# An antibody Fv against the SAM domain of human SARM1

The surface covered by this antibody Fv lay on the SAM domain of the human NAD(+) hydrolase SARM1. It consisted mostly of helices, with short stretches of loop, and mixed charged, polar and hydrophobic side chains.

Target sequence: WKEAEVQTWLQQIGFSKYCESFREQQVDGDLLLRLTEEELQTDLGMKSGITRKRFFRELTELKTF

Starting design: VH: QVQLVQSGAEVKKPGASVKVSCKAFGYTFTSYNLHWVRQAPGQGLEWVGWINPKLGETNYAQKFQGRVTMTRDTSISTAYMELSRLRSDDTAVYYCARLDLDLDDETGGDYWGQGTMVTVSS VL: DIQMTQSPSSVSASVGDRVTIACRASQSVSDYLNWYQQRPGKAPQLLIYAASNLQSGVPSRFSGSGSGTDFTLTINSLQPEDFATYYCQQHKFNIVTFGGGTKLEIK

Folding the sequences together gives this model.
Amino acid sequence: WKEAEVQTWLQQIGFSKYCESFREQQVDGDLLLRLTEEELQTDLGMKSGITRKRFFRELTELKTF
Amino acid sequence: QVQLVQSGAEVKKPGASVKVSCKAFGYTFTSYNLHWVRQAPGQGLEWVGWINPKLGETNYAQKFQGRVTMTRDTSISTAYMELSRLRSDDTAVYYCARLDLDLDDETGGDYWGQGTMVTVSS
Amino acid sequence: DIQMTQSPSSVSASVGDRVTIACRASQSVSDYLNWYQQRPGKAPQLLIYAASNLQSGVPSRFSGSGSGTDFTLTINSLQPEDFATYYCQQHKFNIVTFGGGTKLEIK
Repeated sequence: WKEAEVQTWLQQIGFSKYCESFREQQVDGDLLLRLTEEELQTDLGMKSGITRKRFFRELTELKTF
Repeated sequence: QVQLVQSGAEVKKPGASVKVSCKAFGYTFTSYNLHWVRQAPGQGLEWVGWINPKLGETNYAQKFQGRVTMTRDTSISTAYMELSRLRSDDTAVYYCARLDLDLDDETGGDYWGQGTMVTVSS
Repeated sequence: DIQMTQSPSSVSASVGDRVTIACRASQSVSDYLNWYQQRPGKAPQLLIYAASNLQSGVPSRFSGSGSGTDFTLTINSLQPEDFATYYCQQHKFNIVTFGGGTKLEIK
């Protein structure tokens, strides 16, 4: 995936709030699959632990398809 | 502190339009979606839609598609909801709200305006 | 759009009672389910977020449970200040739907 596909996916799963930070960090499909909880919190601004759990759940579903 | 202050009550005739304002205080206006929720007298809450103040993008409930327009003026931290072709069942209190839908620890909760009564009567 | 069905529409109970309110979604909303309390003449206030988490300042007699399509709000040891209308609210996929509300009347 390119950065644009990651941006579209964030919107589809309801994470539009994070689109700017993901764009600023140039998150493409390869980086997306490697993101850690710490990077989500500190680098991408996902301060809520529940939000990070939801993110990884959506990412797991994406990897399955 | 976070505060949302709405424009005053409106009385309209069927077929007219109404535009309600919501001025934001105490936070970065462009960082959070602003929702509009209405409540008819004695009835439940009904979501109208949201606006993203930074980009101006909107999402409306299907019931209001084609009759509602949400806008904002970022220079005065103010959002607007305009409802057209009013009918008597549009009589309601209209709230603007910043909803904590993403569980952002920085925000700590929901913030609701005081509500704007819109009365539609012939 | 996702529909939310809330039951019962009203309930009368006494101080000290346990009250349970149900909310059902027309399709899975996962844990994207909030509960609100609205007192007469006031704006709604968030009670429960992510189906089961108490908002700051909410008394521990409130609890939420459920995931997917079926959710429950429970009020243990009902207090006079709990006289209000309660709404469930889903927000999956950036759309919001409220349930029809449950009016709690205290005898």

Residues were numbered sequentially along each chain, not by an antibody scheme, with VH or VL marking those of the binder. Every structure and every effect on binding came from a computer prediction, and none was measured. Each trial altered the best design so far, called the baseline.

## CDR-H3 and the charged residues of VL

Trial 1 combined VH Asp102His with VL Lys92Arg, and the verdict was improved predicted binding. The starting design had no reliably modelled position on the target. Now VH His102, in CDR-H3, lay against target Phe15, Lys17 and Tyr18 and hydrogen-bonded to the backbone of target Gly14, while its own backbone bonded to target Thr51. VL Arg92, in CDR-L3, formed salt bridges with target Glu58 and Glu61. Either change could have driven the gain, and both entered the baseline.

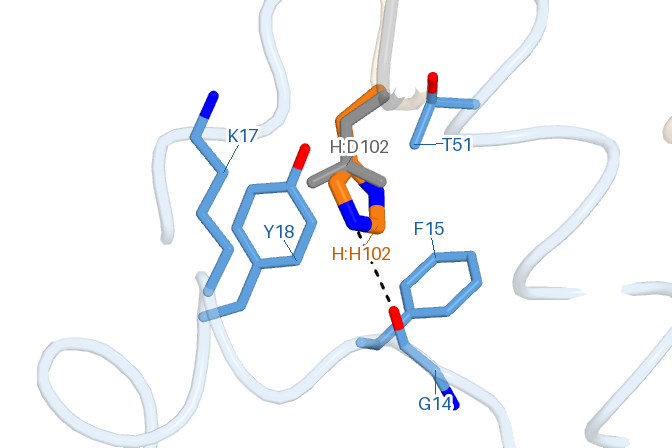
VH Asp102His is shown with the old side chain in gray, the new one in orange, and target Gly14, Phe15, Lys17, Tyr18 and Thr51 in blue. Dashes in these pictures mark polar contacts in a single prediction; a bond that most other predictions lack is treated as absent in the text.

Trial 2 made VL Asp31Glu and VL Arg92Tyr, and as a result much predicted affinity was lost. VL Asp31, in CDR-L1, had formed salt bridges with target Arg54 and Arg57, but the variant could not be placed with confidence. Glutamate may have held the charge too far out, and tyrosine lacked the positive charge that had matched the target's glutamates. Neither change was kept.

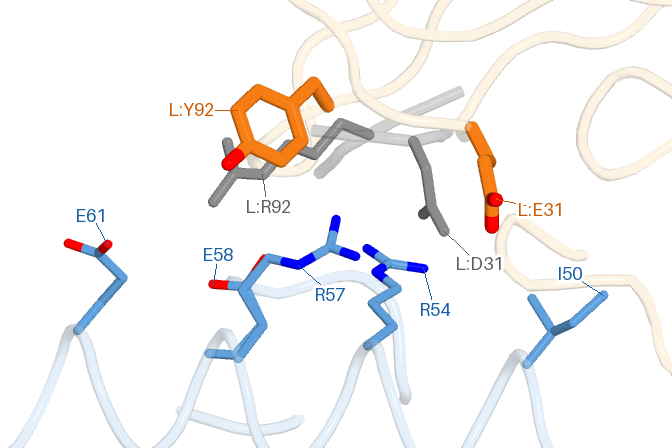
VL Asp31Glu and VL Arg92Tyr are shown with target Ile50, Arg54, Arg57, Glu58 and Glu61.

Trial 3 introduced VH His102Asp, VL Ser30Tyr and VL Asn53Tyr. Benchmarked against the baseline, the variant ranked lower for predicted binding and was dropped. Its placement was again uncertain. Removing the histidine ring was a plausible cause, although VL Ser30, which had hydrogen-bonded to target Arg57, was also gone.

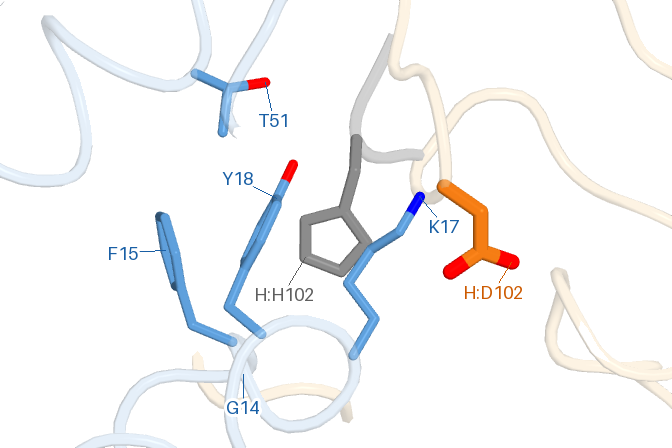
VH His102Asp is shown with target Gly14, Phe15, Lys17, Tyr18 and Thr51.

In trial 4, the verdict on VH His102Ile was a probable reduction in predicted binding, so histidine stayed. No dependable complex emerged. A branched aliphatic side chain could not reproduce the hydrogen bond to target Gly14, and perhaps fitted less well than a flat ring.

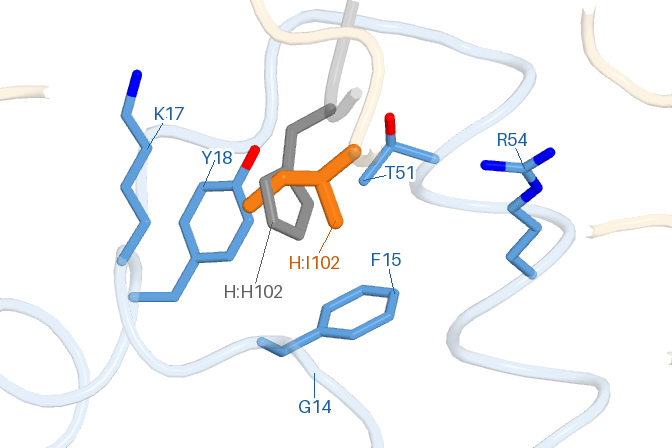
VH His102Ile is shown with target Gly14, Phe15, Lys17, Tyr18, Thr51 and Arg54.

As a result of VL Asp31Tyr in trial 5, predicted affinity fell sharply, and the change was rejected. The Fv no longer had a well-defined position. Tyrosine removed a negative charge beside target Arg54 and Arg57 and added bulk. Together with trial 2, this suggested a preference for a short acidic side chain.

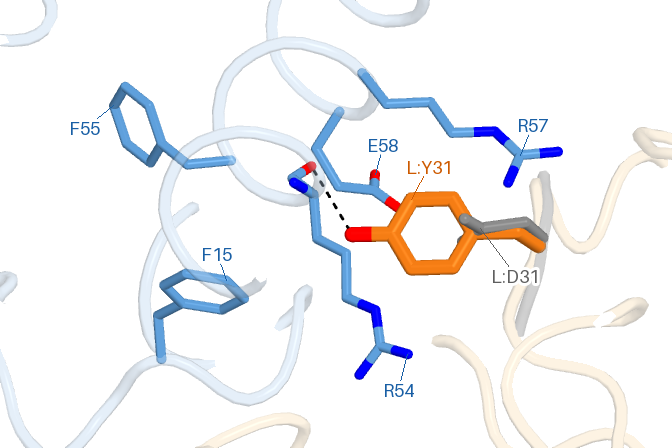
VL Asp31Tyr is shown with target Phe15, Arg54, Phe55, Arg57 and Glu58, with the old binder laid onto the new pose.

## The first and second CDRs of each chain

Trial 6 brought together VL Ser30Asp, VL Leu33Phe and VL Asn53Tyr, and the variant ranked above the baseline for predicted binding. VL Asp30 replaced a hydrogen bond to target Arg57 with a salt bridge, although it sat near the like charge of target Glu58. In CDR-L2, VL Tyr53 rested against target Ile50, which asparagine had only grazed. VL residue 33 made no lasting target contact in either form. Charge pairing and hydrophobic burial may both have helped, and all three changes were carried forward.

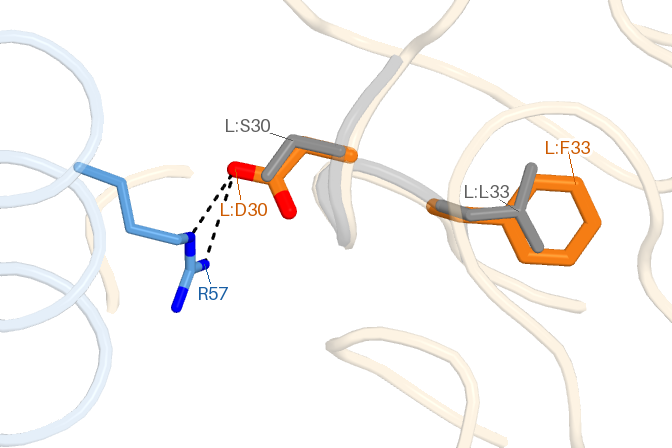
VL Ser30Asp and VL Leu33Phe are shown with target Arg57.

In trial 7, the verdict on VH Asn33Phe was greatly improved predicted binding. Asparagine at this CDR-H1 position had no persistent target contact, whereas phenylalanine pressed against target Ser16 and Lys17. VH Trp50 also met target Ser16, and VH Lys54 reached target Glu20. VL Phe93 gained a backbone hydrogen bond with target Gly14 as VL Asn94 lost its packing there. The ring probably filled a gap and helped seat neighboring loops, and it joined the baseline.

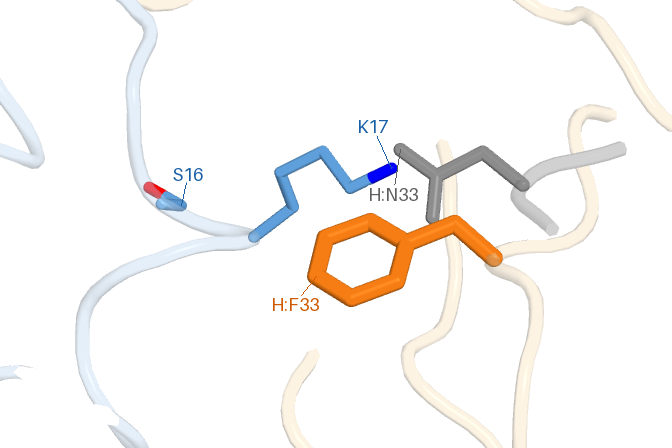
VH Asn33Phe is shown with target Ser16 and Lys17.

Trial 8 made VH Tyr32His, VH Leu55Asn and VL Asp30Tyr, and predicted affinity was lost as a result. VH residue 32 had no steady target contact before or after, and VH residue 55 gave up only a faint touch on target Arg23. VL Tyr30 lay against target Arg57 and Glu58 and hydrogen-bonded to Glu61. However, salt bridges disappeared between VL residues 30 and 31 and target Arg57, and between VL Arg92 and target Glu61. That may have explained the decline, although no change was isolated. The baseline stood.

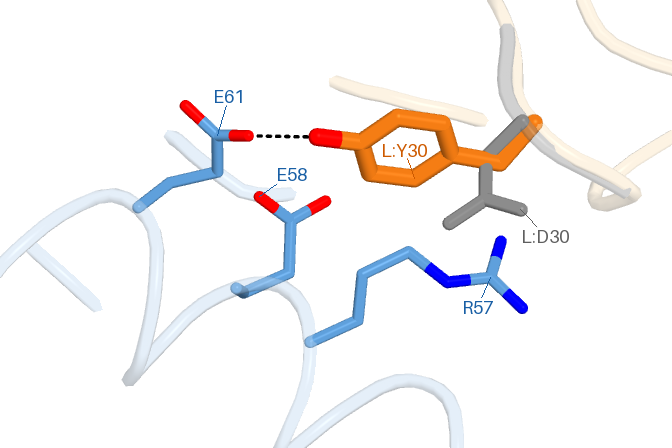
VL Asp30Tyr is shown with target Arg57, Glu58 and Glu61.

## CDR-H3, CDR-L3 and their neighbors

Benchmarked against the baseline, the VH Asp104Tyr variant of trial 9 ranked far lower for predicted binding. This CDR-H3 aspartate had formed a salt bridge with target Lys17 and hydrogen bonds to target Tyr18 and the backbone of Lys47. Tyrosine still lay against target Lys17 and Tyr18 and bonded to the backbone of Gly14, but VH Phe33, Trp50 and His102 each lost some earlier packing. The new contacts apparently could not replace a compact carboxylate, and aspartate was retained.

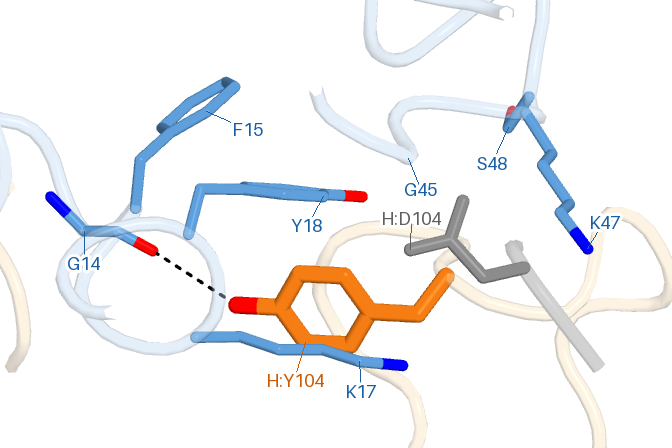
VH Asp104Tyr is shown with target Gly14, Phe15, Lys17, Tyr18, Gly45, Lys47 and Ser48.

In trial 10, the verdict on VL Asn94Gly was improved predicted binding, and the change was adopted. Asparagine in CDR-L3 had brushed target Gln11, Gln12, Gly14 and Ser16, while glycine only skimmed Ile13 and Gly14. VL Asp30 gained packing against target Arg57, but VL Phe93 lost its backbone hydrogen bond. These contacts did not explain the gain, though glycine may have eased strain in the loop.

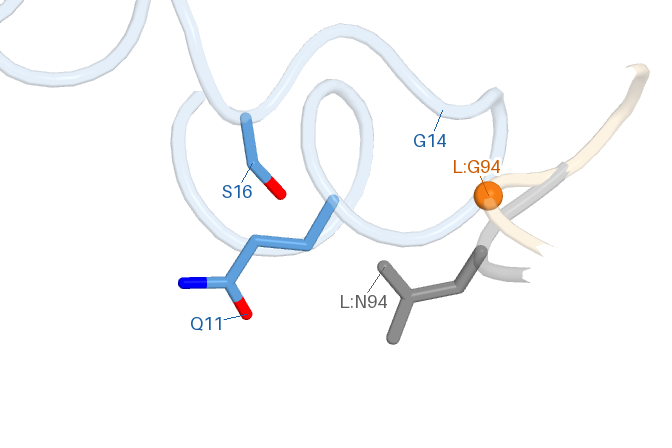
VL Asn94Gly is shown with target Gln11, Gly14 and Ser16.

As a result of VH His102Val in trial 11, a great deal of predicted affinity was lost. Valine kept contact with target Lys17 and Tyr18 but neither reached Phe15 nor bonded to Gly14. VH Asp104 also lost its hydrogen bonds to target Tyr18 and Lys47. Histidine, which stayed, therefore seemed to position the loop as well as make its own contacts.

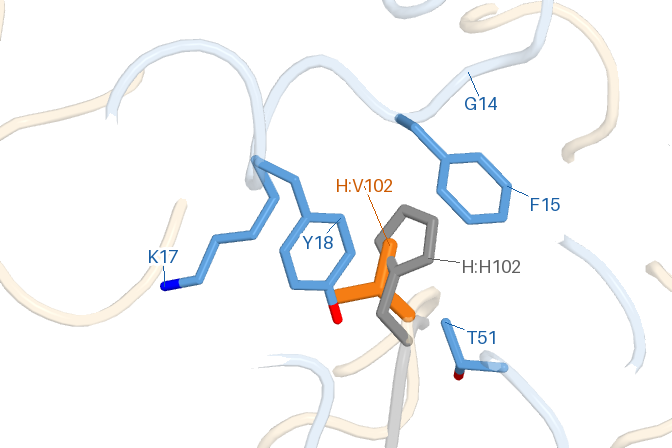
VH His102Val is shown with target Gly14, Phe15, Lys17, Tyr18 and Thr51.

Trial 12 combined VH Leu55Asn, VL Asp30Tyr and VL Phe93Tyr. The variant ranked about equally with the baseline for predicted binding and was not adopted. VL Tyr30 traded the salt bridge with target Arg57 for packing and a hydrogen bond at target Glu61, while the other two positions remained marginal. Unlike in trial 8, the neighboring salt bridges survived, which may have explained the milder outcome.

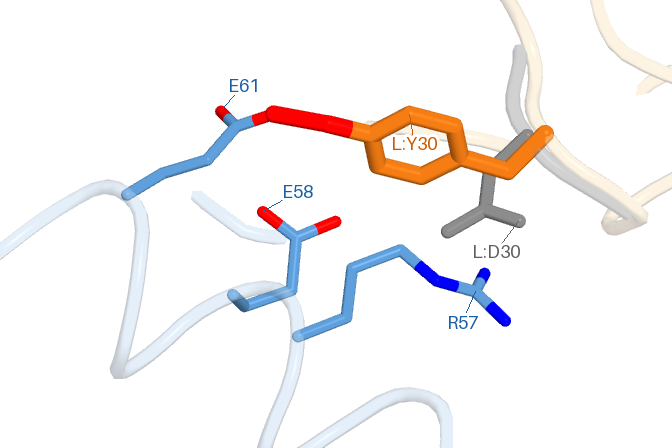
VL Asp30Tyr is shown with target Arg57, Glu58 and Glu61.

In trial 13, the verdict on VL Arg92His was reduced predicted binding. The salt bridges with target Glu58 and Glu61 gave way to a hydrogen bond with Glu58, and VH Leu101 lost its backbone bond to target Arg54. Histidine, shorter and mostly neutral, was presumably a poorer partner for this acidic patch, and arginine remained.

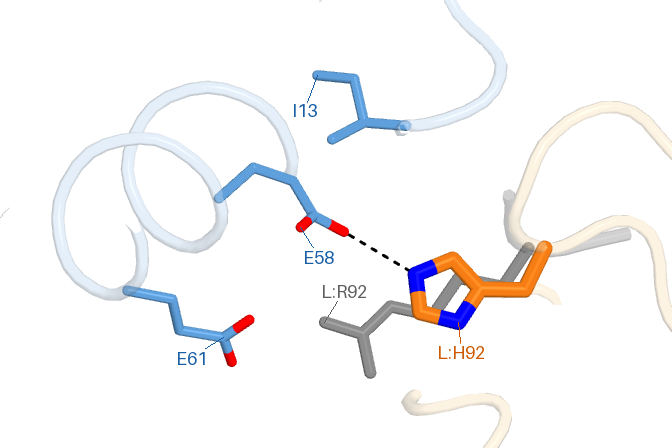
VL Arg92His is shown with target Ile13, Glu58 and Glu61.

Trial 14 paired VH His102Asp with VH Leu103Gly, and predicted affinity dropped steeply as a result. VH Asp102 formed a salt bridge with target Lys17 and a hydrogen bond to Tyr18, but the ring's packing was gone and VH Asp104 lost its own bridge to that lysine. VH Gly103 gave up leucine's contact with target Ile50. The aspartates may have competed for one partner in a less well packed loop. Neither change was kept.

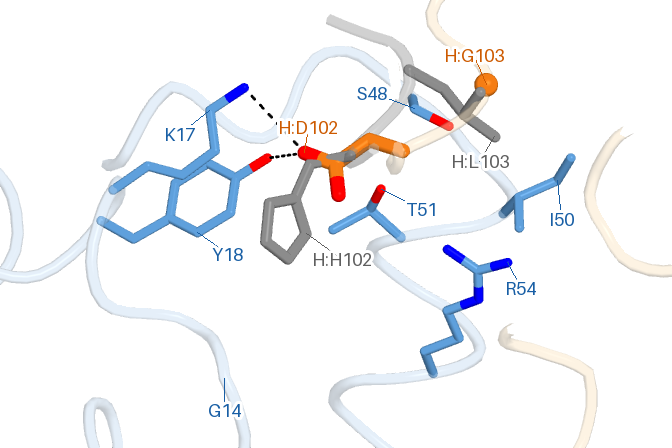
VH His102Asp and VH Leu103Gly are shown with target Gly14, Lys17, Tyr18, Ser48, Ile50, Thr51 and Arg54.

## The whole interface

The best design was that of trial 10, carrying VH Asn33Phe and Asp102His with VL Ser30Asp, Leu33Phe, Asn53Tyr, Lys92Arg and Asn94Gly. It ranked far above the start for predicted binding, and its interface was modelled with confidence.

Final design: VH: QVQLVQSGAEVKKPGASVKVSCKAFGYTFTSYFLHWVRQAPGQGLEWVGWINPKLGETNYAQKFQGRVTMTRDTSISTAYMELSRLRSDDTAVYYCARLDLHLDDETGGDYWGQGTMVTVSS VL: DIQMTQSPSSVSASVGDRVTIACRASQSVDDYFNWYQQRPGKAPQLLIYAASYLQSGVPSRFSGSGSGTDFTLTINSLQPEDFATYYCQQHRFGIVTFGGGTKLEIK

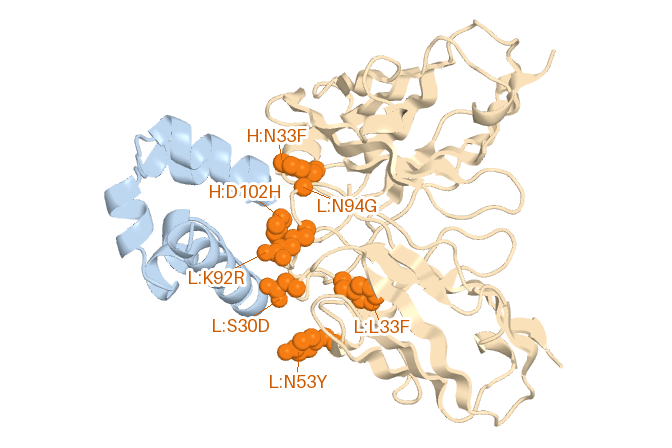
The final complex is shown with the target in pale blue, the binder in pale orange, and side chains that differ from the start as orange spheres.

Around target Gly14 to Tyr18, the predictions favored a hydrogen-bonding histidine ring at VH 102, an aromatic side chain at VH 33 and aspartate at VH 104. Along the target's charged helix they favored complementary charges, with VL Asp31 facing Arg54 and Arg57, and VL Arg92 facing Glu58 and Glu61. VL 30 appeared more tolerant, and glycine was preferred to asparagine at VL 94. VH Leu103 and VL Tyr53 offered hydrophobic surface to target Ile50, although neither was tested alone. The predictions argued against aliphatic or acidic residues at VH 102, tyrosine in place of VH Asp104 or VL Asp31, and loss of the positive charge at VL 92.